The target was a LuxR C-terminal-related transcriptional regulator from Streptomyces, possibly a single domain of the full protein. Its site was a largely nonpolar helical surface, bordered by an arginine on one side and a glycine-containing turn on the other.

Target sequence: MTTPAALTPRQRQVLVLAANGHGDTSIGHAIGISRATVRRHLQGAFGVLGVRDRTQAVAVALRLGEVALGDVRVPVTSPLGPQQTREGPSVAA

Starting binder, a 70-residue minibinder of two helices joined by a loop: SAEREDLREIMRIIRLLIRQAERRIRELEKRGRDDDDVRDAIRDLRKWLKNLLKHLEHLDREERRRRRRQ

Modelled complex:
Amino acid sequence: MTTPAALTPRQRQVLVLAANGHGDTSIGHAIGISRATVRRHLQGAFGVLGVRDRTQAVAVALRLGEVALGDVRVPVTSPLGPQQTREGPSVAA
Amino acid sequence: SAEREDLREIMRIIRLLIRQAERRIRELEKRGRDDDDVRDAIRDLRKWLKNLLKHLEHLDREERRRRRRQ
Repeated sequence: MTTPAALTPRQRQVLVLAANGHGDTSIGHAIGISRATVRRHLQGAFGVLGVRDRTQAVAVALRLGEVALGDVRVPVTSPLGPQQTREGPSVAA
Repeated sequence: SAEREDLREIMRIIRLLIRQAERRIRELEKRGRDDDDVRDAIRDLRKWLKNLLKHLEHLDREERRRRRRQ
């Protein structure tokens, strides 16, 4: 039939951001969904991975190769964070 | 002892996440805390770090228990 249960693209996306230390509000902001929807995706991911919490989910997902830290090294600058048009990076030259 | 190996691998991953979170906090602190987004990011990272440390301690205790049982 289908392969064993695997994370949906959205569940993977949310877990990757969680692995980088983002909270639910920040995750929702980064991908344009509500905090409640982020929580629903996490709960679904817990079921898929057979775990009980976010820390276990992230660790297990990384161990299984469902998520890689390098794939989602979300920059410190979220869509709402400081943009690189500020004084720092544009000072050169 | 496949179960203990699996536990050790999870612990290794958590230690890596801890180091990553600590590096990110240091980088954010260099930018200053007068930006609401930076302040919120540090708060989220510190909460994440606390949870990672709590789970690492739990897993360490579990690994030792499994070692005693054979």

All structures were computed, and changes in binding were judged from a model's assessment of the interface, with no laboratory measurement.

At the start, the binder's first helix laid I10, I13, L16 and L17 across target V58, A59, V60, L62, R63 and L69. Binder D6 formed a salt bridge with target R63, while Q20 and R24 hydrogen-bonded to target N20. From the second helix, W48 lay among target A19, G21, R54, T55 and V58, with D44, L45 and H55 making contacts on either side. Each step was compared with the current lead, initially this design.

Step 1 made the binder swaps I10->W, I14->L, Q20->V and D44->L, and predicted affinity decreased sharply. W10 still covered target A59, V60 and R63, but the pose shifted. V20 and L44 could not make the old side-chain hydrogen bonds to target N20 and the G23 backbone, and binder R24 and L16 also lost contacts. Extra bulk and lost polar bonds may both have contributed.

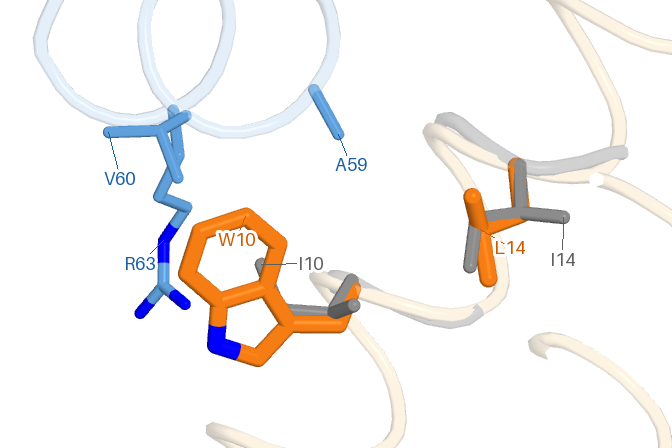
I10->W and I14->L near target A59, V60 and R63, with the old binder overlaid on the new pose, old side chains gray, new ones orange and target residues blue. Each close-up shows one of several predicted models, with close polar atoms joined by dashes; some don't hold up in repeat predictions, and the text doesn't count them.

Step 2 combined D6->N, L17->N, R24->Q and D44->T, giving a design far less likely to bind, by the model. It could not be placed reliably. The swaps removed the charge paired with target R63, put a polar group where leucine had met target V58 and L62, and altered the hydrogen-bond partners of target N20 and G23. Their effects could not be separated.

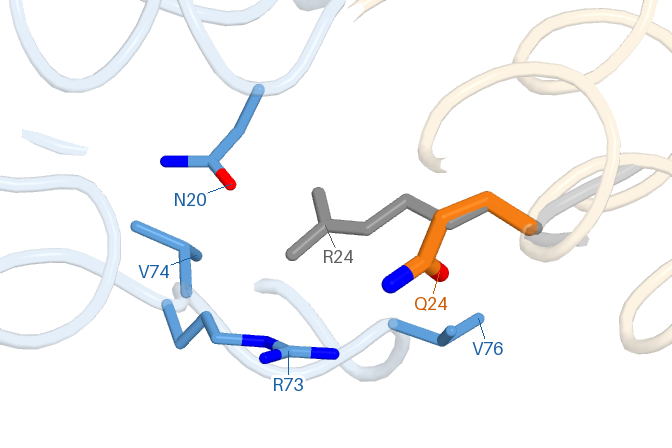
R24->Q overlaid on the earlier pose, with target N20, R73, V74 and V76.

In step 3, L17->W alone was predicted to make binding much weaker. Leucine had nestled against target V58 and L62, whereas the tryptophan variant had no dependable pose. Since both side chains are hydrophobic, the likely problem was fitting a large, rigid ring into this space.

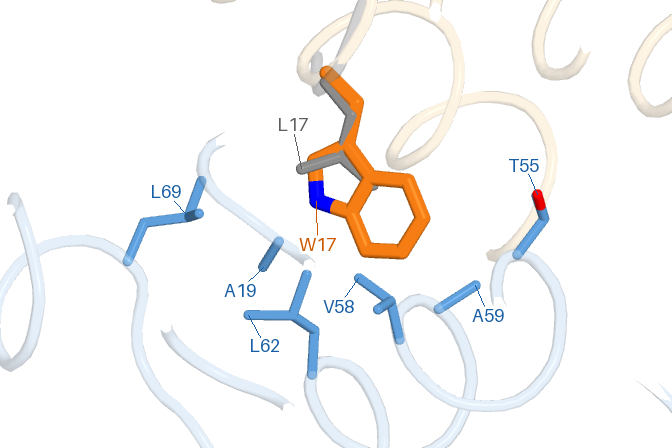
L17->W overlaid on the earlier pose, with target A19, T55, V58, A59, L62 and L69.

Step 4 brought I13->D, L28->M, D37->E and D44->S, which were expected to reduce affinity greatly. The binder took a different pose, with D13 against target L69 in place of isoleucine's contacts with A59, L62 and R63. Positions 28 and 37 had no lasting contact before or after, and S44 lost the bond to target G23. A charge in the nonpolar patch was a plausible cause, though it was not tested alone.

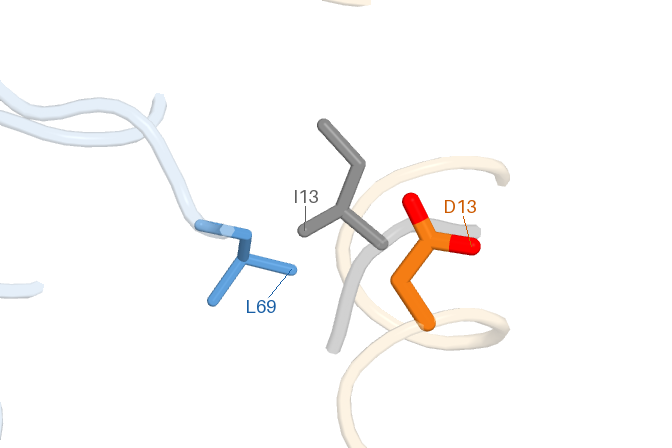
I13->D beside target L69, with the old binder overlaid on the new pose.

Step 5, D6->E, left predicted affinity about the same. The longer acid kept the salt bridge to target R63 and also leaned on that residue, while binder R24 lost its packing against target N20. Either acid appeared to serve, and the swap was not kept.

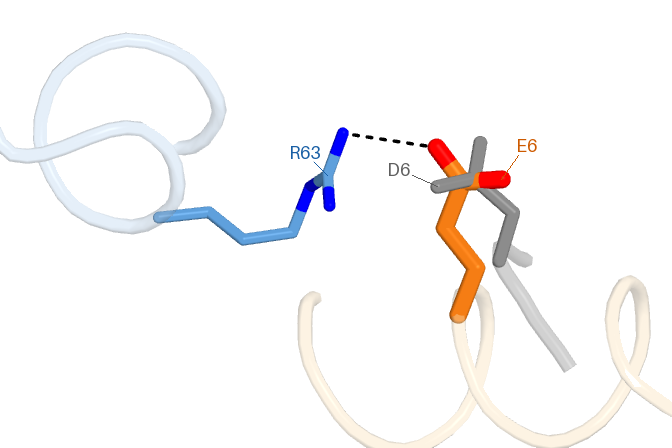
D6->E beside target R63.

With D35->S in step 6, the binder became much less likely to bind, by the model. D35 sat in the binder's loop without a consistent target contact, yet the variant had no reliable placement. The contacts did not explain this result.

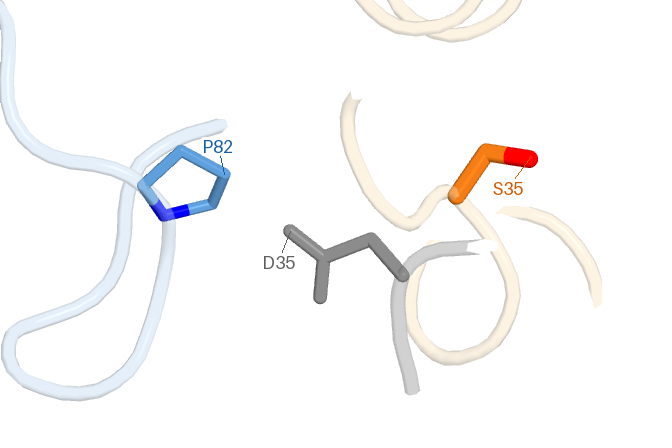
D35->S overlaid on the earlier pose, with target P82.

Step 7 tried N51->D, and expected affinity hardly moved. Both side chains only grazed target T55, so the new charge lay at the margin of the interface. Binder R24 lost its contacts with target N20, suggesting that these were dispensable in this design. The current lead stayed.

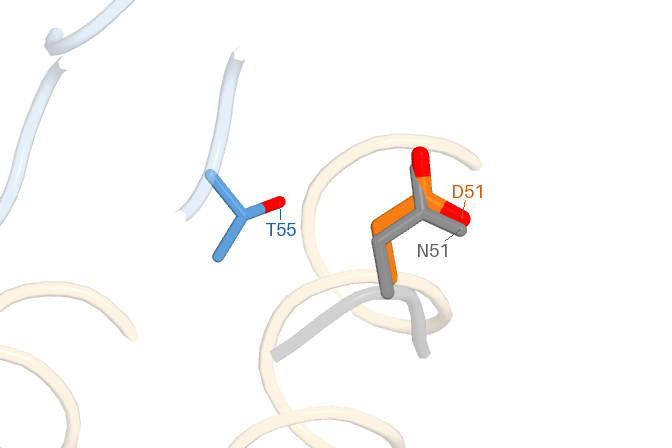
N51->D beside target T55.

In step 8, L45->Q increased predicted affinity. Leucine had simply rested on target G21. Glutamine kept that contact and added a hydrogen bond to the backbone of target N20, probably a better match for a turn with exposed polar backbone groups. Elsewhere, binder R24 gained a bond to the target R73 backbone, E27 met target P75 and I14 settled on target A59, although L16 left target L69. This design became the current lead.

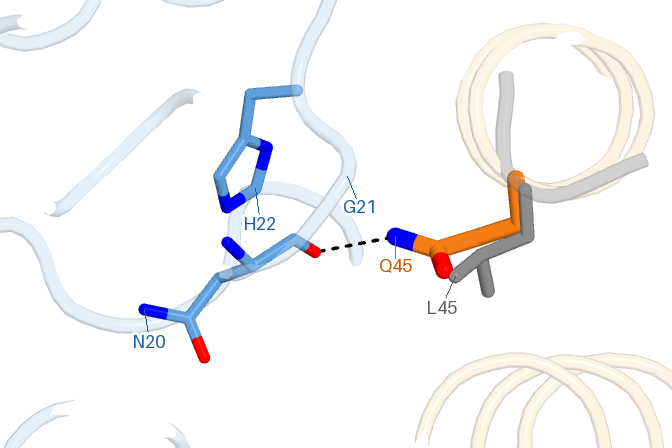
L45->Q with target N20, G21 and H22.

Step 9 made E9->D, I10->M, L28->V and Q45->T, and the result was predicted to bind far more weakly. No trustworthy pose emerged. The shorter D9, V28 and T45 may have fallen short of their predecessors' partners, respectively target R63, P79 and the N20 backbone, while M10 changed the side chain over target A59 and V60. No single swap could be blamed.

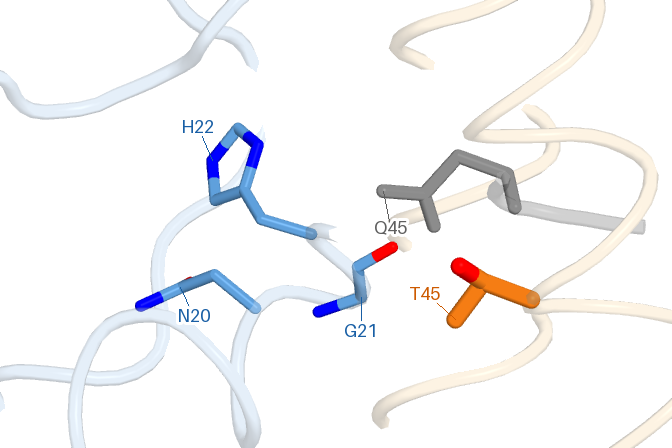
Q45->T overlaid on the earlier pose, with target N20, G21 and H22.

Step 10 applied D6->E to the current lead, with no appreciable change in predicted affinity. Glutamate again retained the salt bridge and added packing with target R63, while binder E27 traded target P75 for V74. D6 was retained.

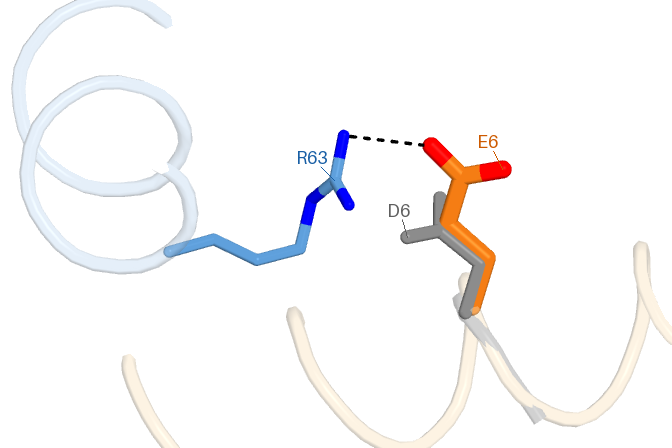
D6->E next to target R63.

Step 11 joined I10->L, I14->V, G32->D and H55->Y, and the design was predicted to bind more tightly. L10 covered the same target A59, V60 and R63, and Y55 lay on target T55 and Q56 as histidine had. The smaller V14 only brushed target A59, loop position 32 stayed out of steady contact, and binder L16 regained target L69. Leucine's shape or tyrosine's larger ring may have fitted better, but no swap was isolated. All four were carried into the current lead.

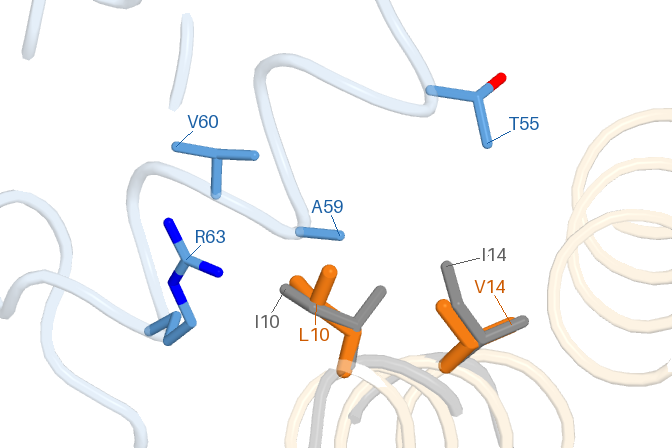
I10->L and I14->V with target T55, A59, V60 and R63.

After Q20->K in step 12, the binder was about as likely to bind, by the model. In the current lead, Q20 lay against target V72. Lysine kept that contact, hydrogen-bonded to the V72 backbone and reached target V74. These additions brought no clear predicted benefit and were not adopted.

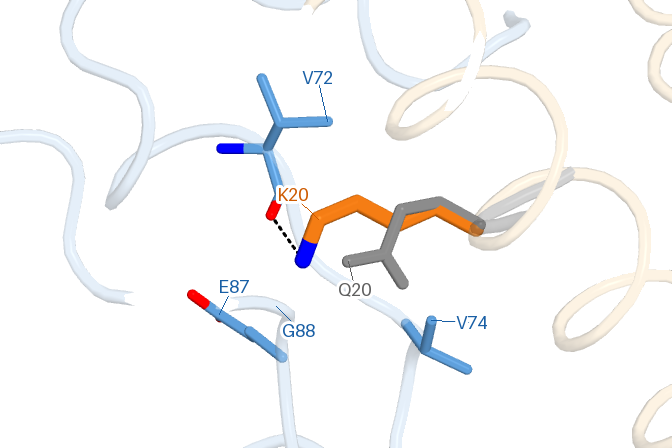
Q20->K with target V72, V74, E87 and G88, the old binder overlaid on the new pose.

Step 13 introduced L10->A, Q20->M, A41->K and L52->M, and predicted affinity fell steeply. A10 scarcely reached target R63 and gave up A59 and V60, while K41 lost alanine's contact with target P79. The pose shifted, and binder Q45 came off target G21. M20 spread along target V72, R73 and V74, and M52 met target T55, but these gains apparently could not offset the lost packing.

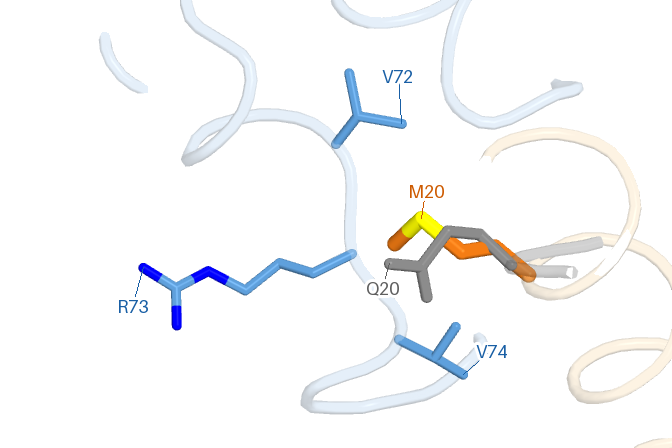
Q20->M with target V72, R73 and V74.

Step 14 made Q20->H, R31->M, D37->G and R69->A, which together were expected to leave affinity roughly unchanged. H20 extended across target V72, R73 and V74, whereas M31 lost arginine's hydrogen bond to the target T77 backbone. G37 dropped a faint contact with target P79, binder position 69 stayed clear of the target, and binder L16 slipped off target L69. Gains and losses may have cancelled, or all been minor. None was carried forward.

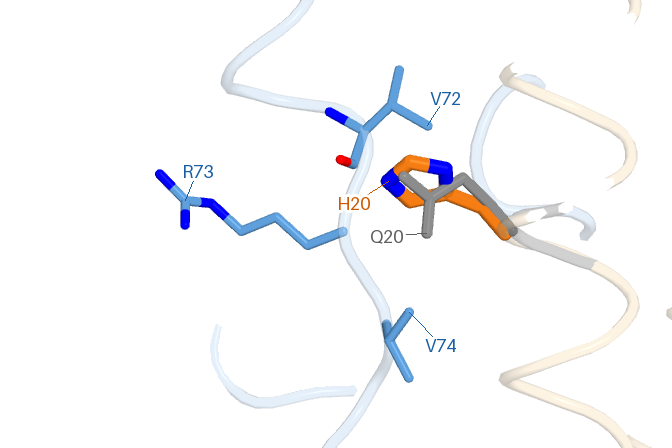
Q20->H with target V72, R73 and V74.

The swaps of step 15, Q20->M, V38->M, A41->V and D44->Y, decreased predicted affinity. Y44 exchanged the bond to the target G23 backbone for one to R54 and lay over target G21, H22 and G23. Binder Q45 gained a bond to the target G21 backbone, M20 added target R73, and position 38 remained out of contact. V41, however, lost target P79. That loss or the replacement of D44 may have outweighed the new contacts.

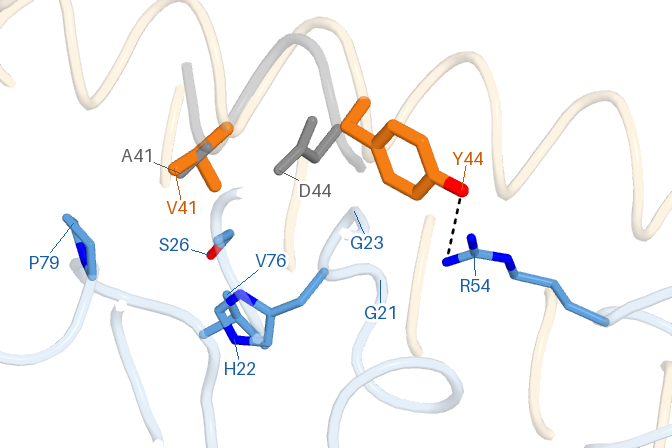
D44->Y and A41->V with target G21, H22, G23, S26, R54, V76 and P79.

Step 16, L10->M, made little difference to predicted affinity. Methionine covered target A59, V60 and R63 just as leucine did, so this position seemed to accept either medium-sized hydrophobic chain. That made M10 a less likely culprit in step 9. The current lead kept L10.

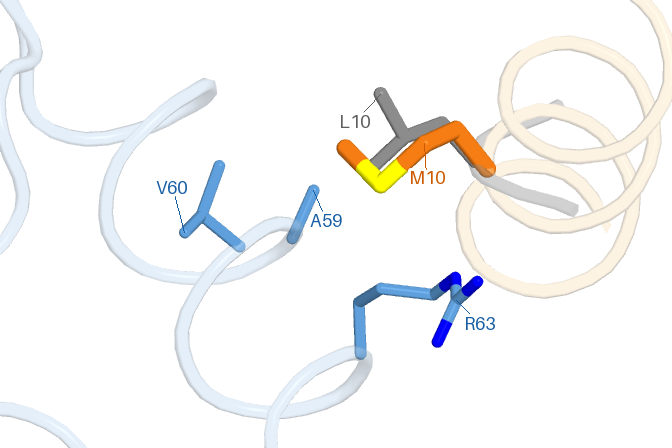
L10->M with target A59, V60 and R63.

Step 17 combined V14->T, Q20->E, D44->R and L52->K, and was expected to reduce affinity severely. The model found no convincing pose. The swaps put polar or charged groups at positions that had skimmed target A59 and T55, added an acid near target V72, and reversed the charge by target G23. Any of these could have been responsible.

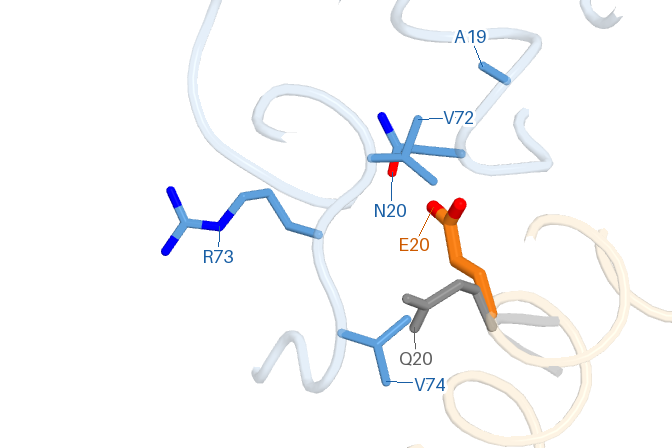
Q20->E overlaid on the earlier pose, with target A19, N20, V72, R73 and V74.

In step 18, L17->K, R24->E, R31->N and W48->L left the binder far less likely to bind, by the model, and its placement was uncertain. K17 brought charge to the position that had faced target V58 and L62. E24 and N31 replaced arginines that had bonded to target N20, R73 and T77, and L48 removed the broad ring between target G21 and T55. With so much disturbed, the individual costs were unknown.

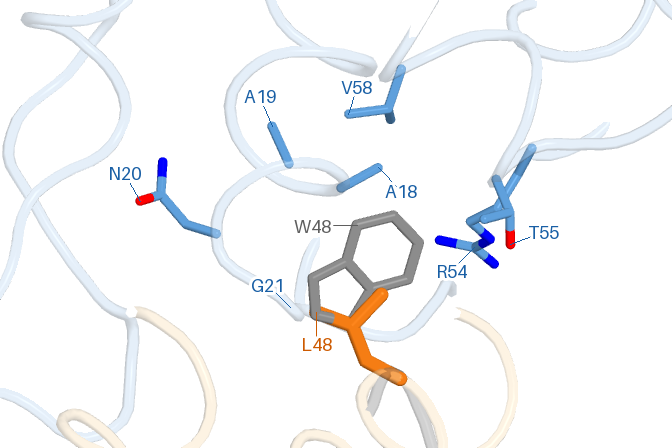
W48->L overlaid on the earlier pose, with target A18, A19, N20, G21, R54, T55 and V58.

The best design overall came from step 11 and carried I10->L, I14->V, G32->D, L45->Q and H55->Y. It had a confidently modelled interface and was predicted to bind far more tightly than the start.

Final sequence: SAEREDLRELMRIVRLLIRQAERRIRELEKRDRDDDDVRDAIRDQRKWLKNLLKYLEHLDREERRRRRRQ

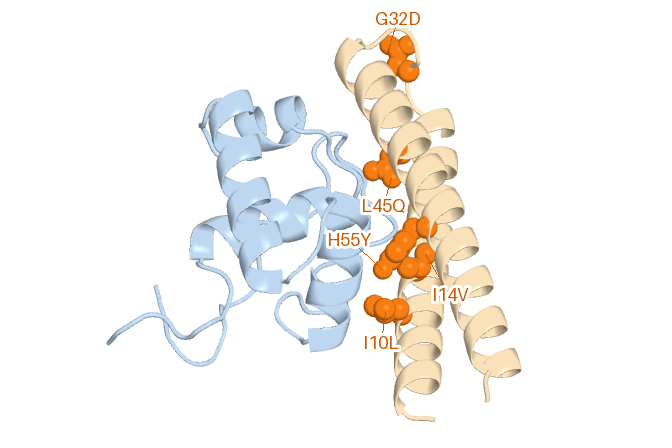
The final complex, with the target pale blue, the binder pale orange and side chains that differ from the start as orange spheres.

The predictions favored medium-sized hydrophobic side chains at binder positions 10, 13 and 17, covering target V58, A59, V60, L62 and R63. Leucine or methionine suited position 10, and leucine suited 17. On the second helix, they favored Q45, whose amide reached the target N20 backbone and was the only swap to raise predicted affinity alone. The best design also had W48 spread between the target's turn and helix, Y55 on target T55 and Q56, a small A41 against target P79, and D44 and R24 bonding to target backbone. None of those was tested singly, although every design that replaced D44 fared worse.

Binder positions 6, 20 and 51 tolerated the single swaps tried, and extra contacts at 6 or 20 brought no predicted gain. The predictions argued against tryptophan at 17 and serine in place of loop residue D35. On the weaker evidence of combined swaps, they also disfavored very small or very bulky side chains at 10, polar or charged ones at 13 and 17, and larger ones at 41.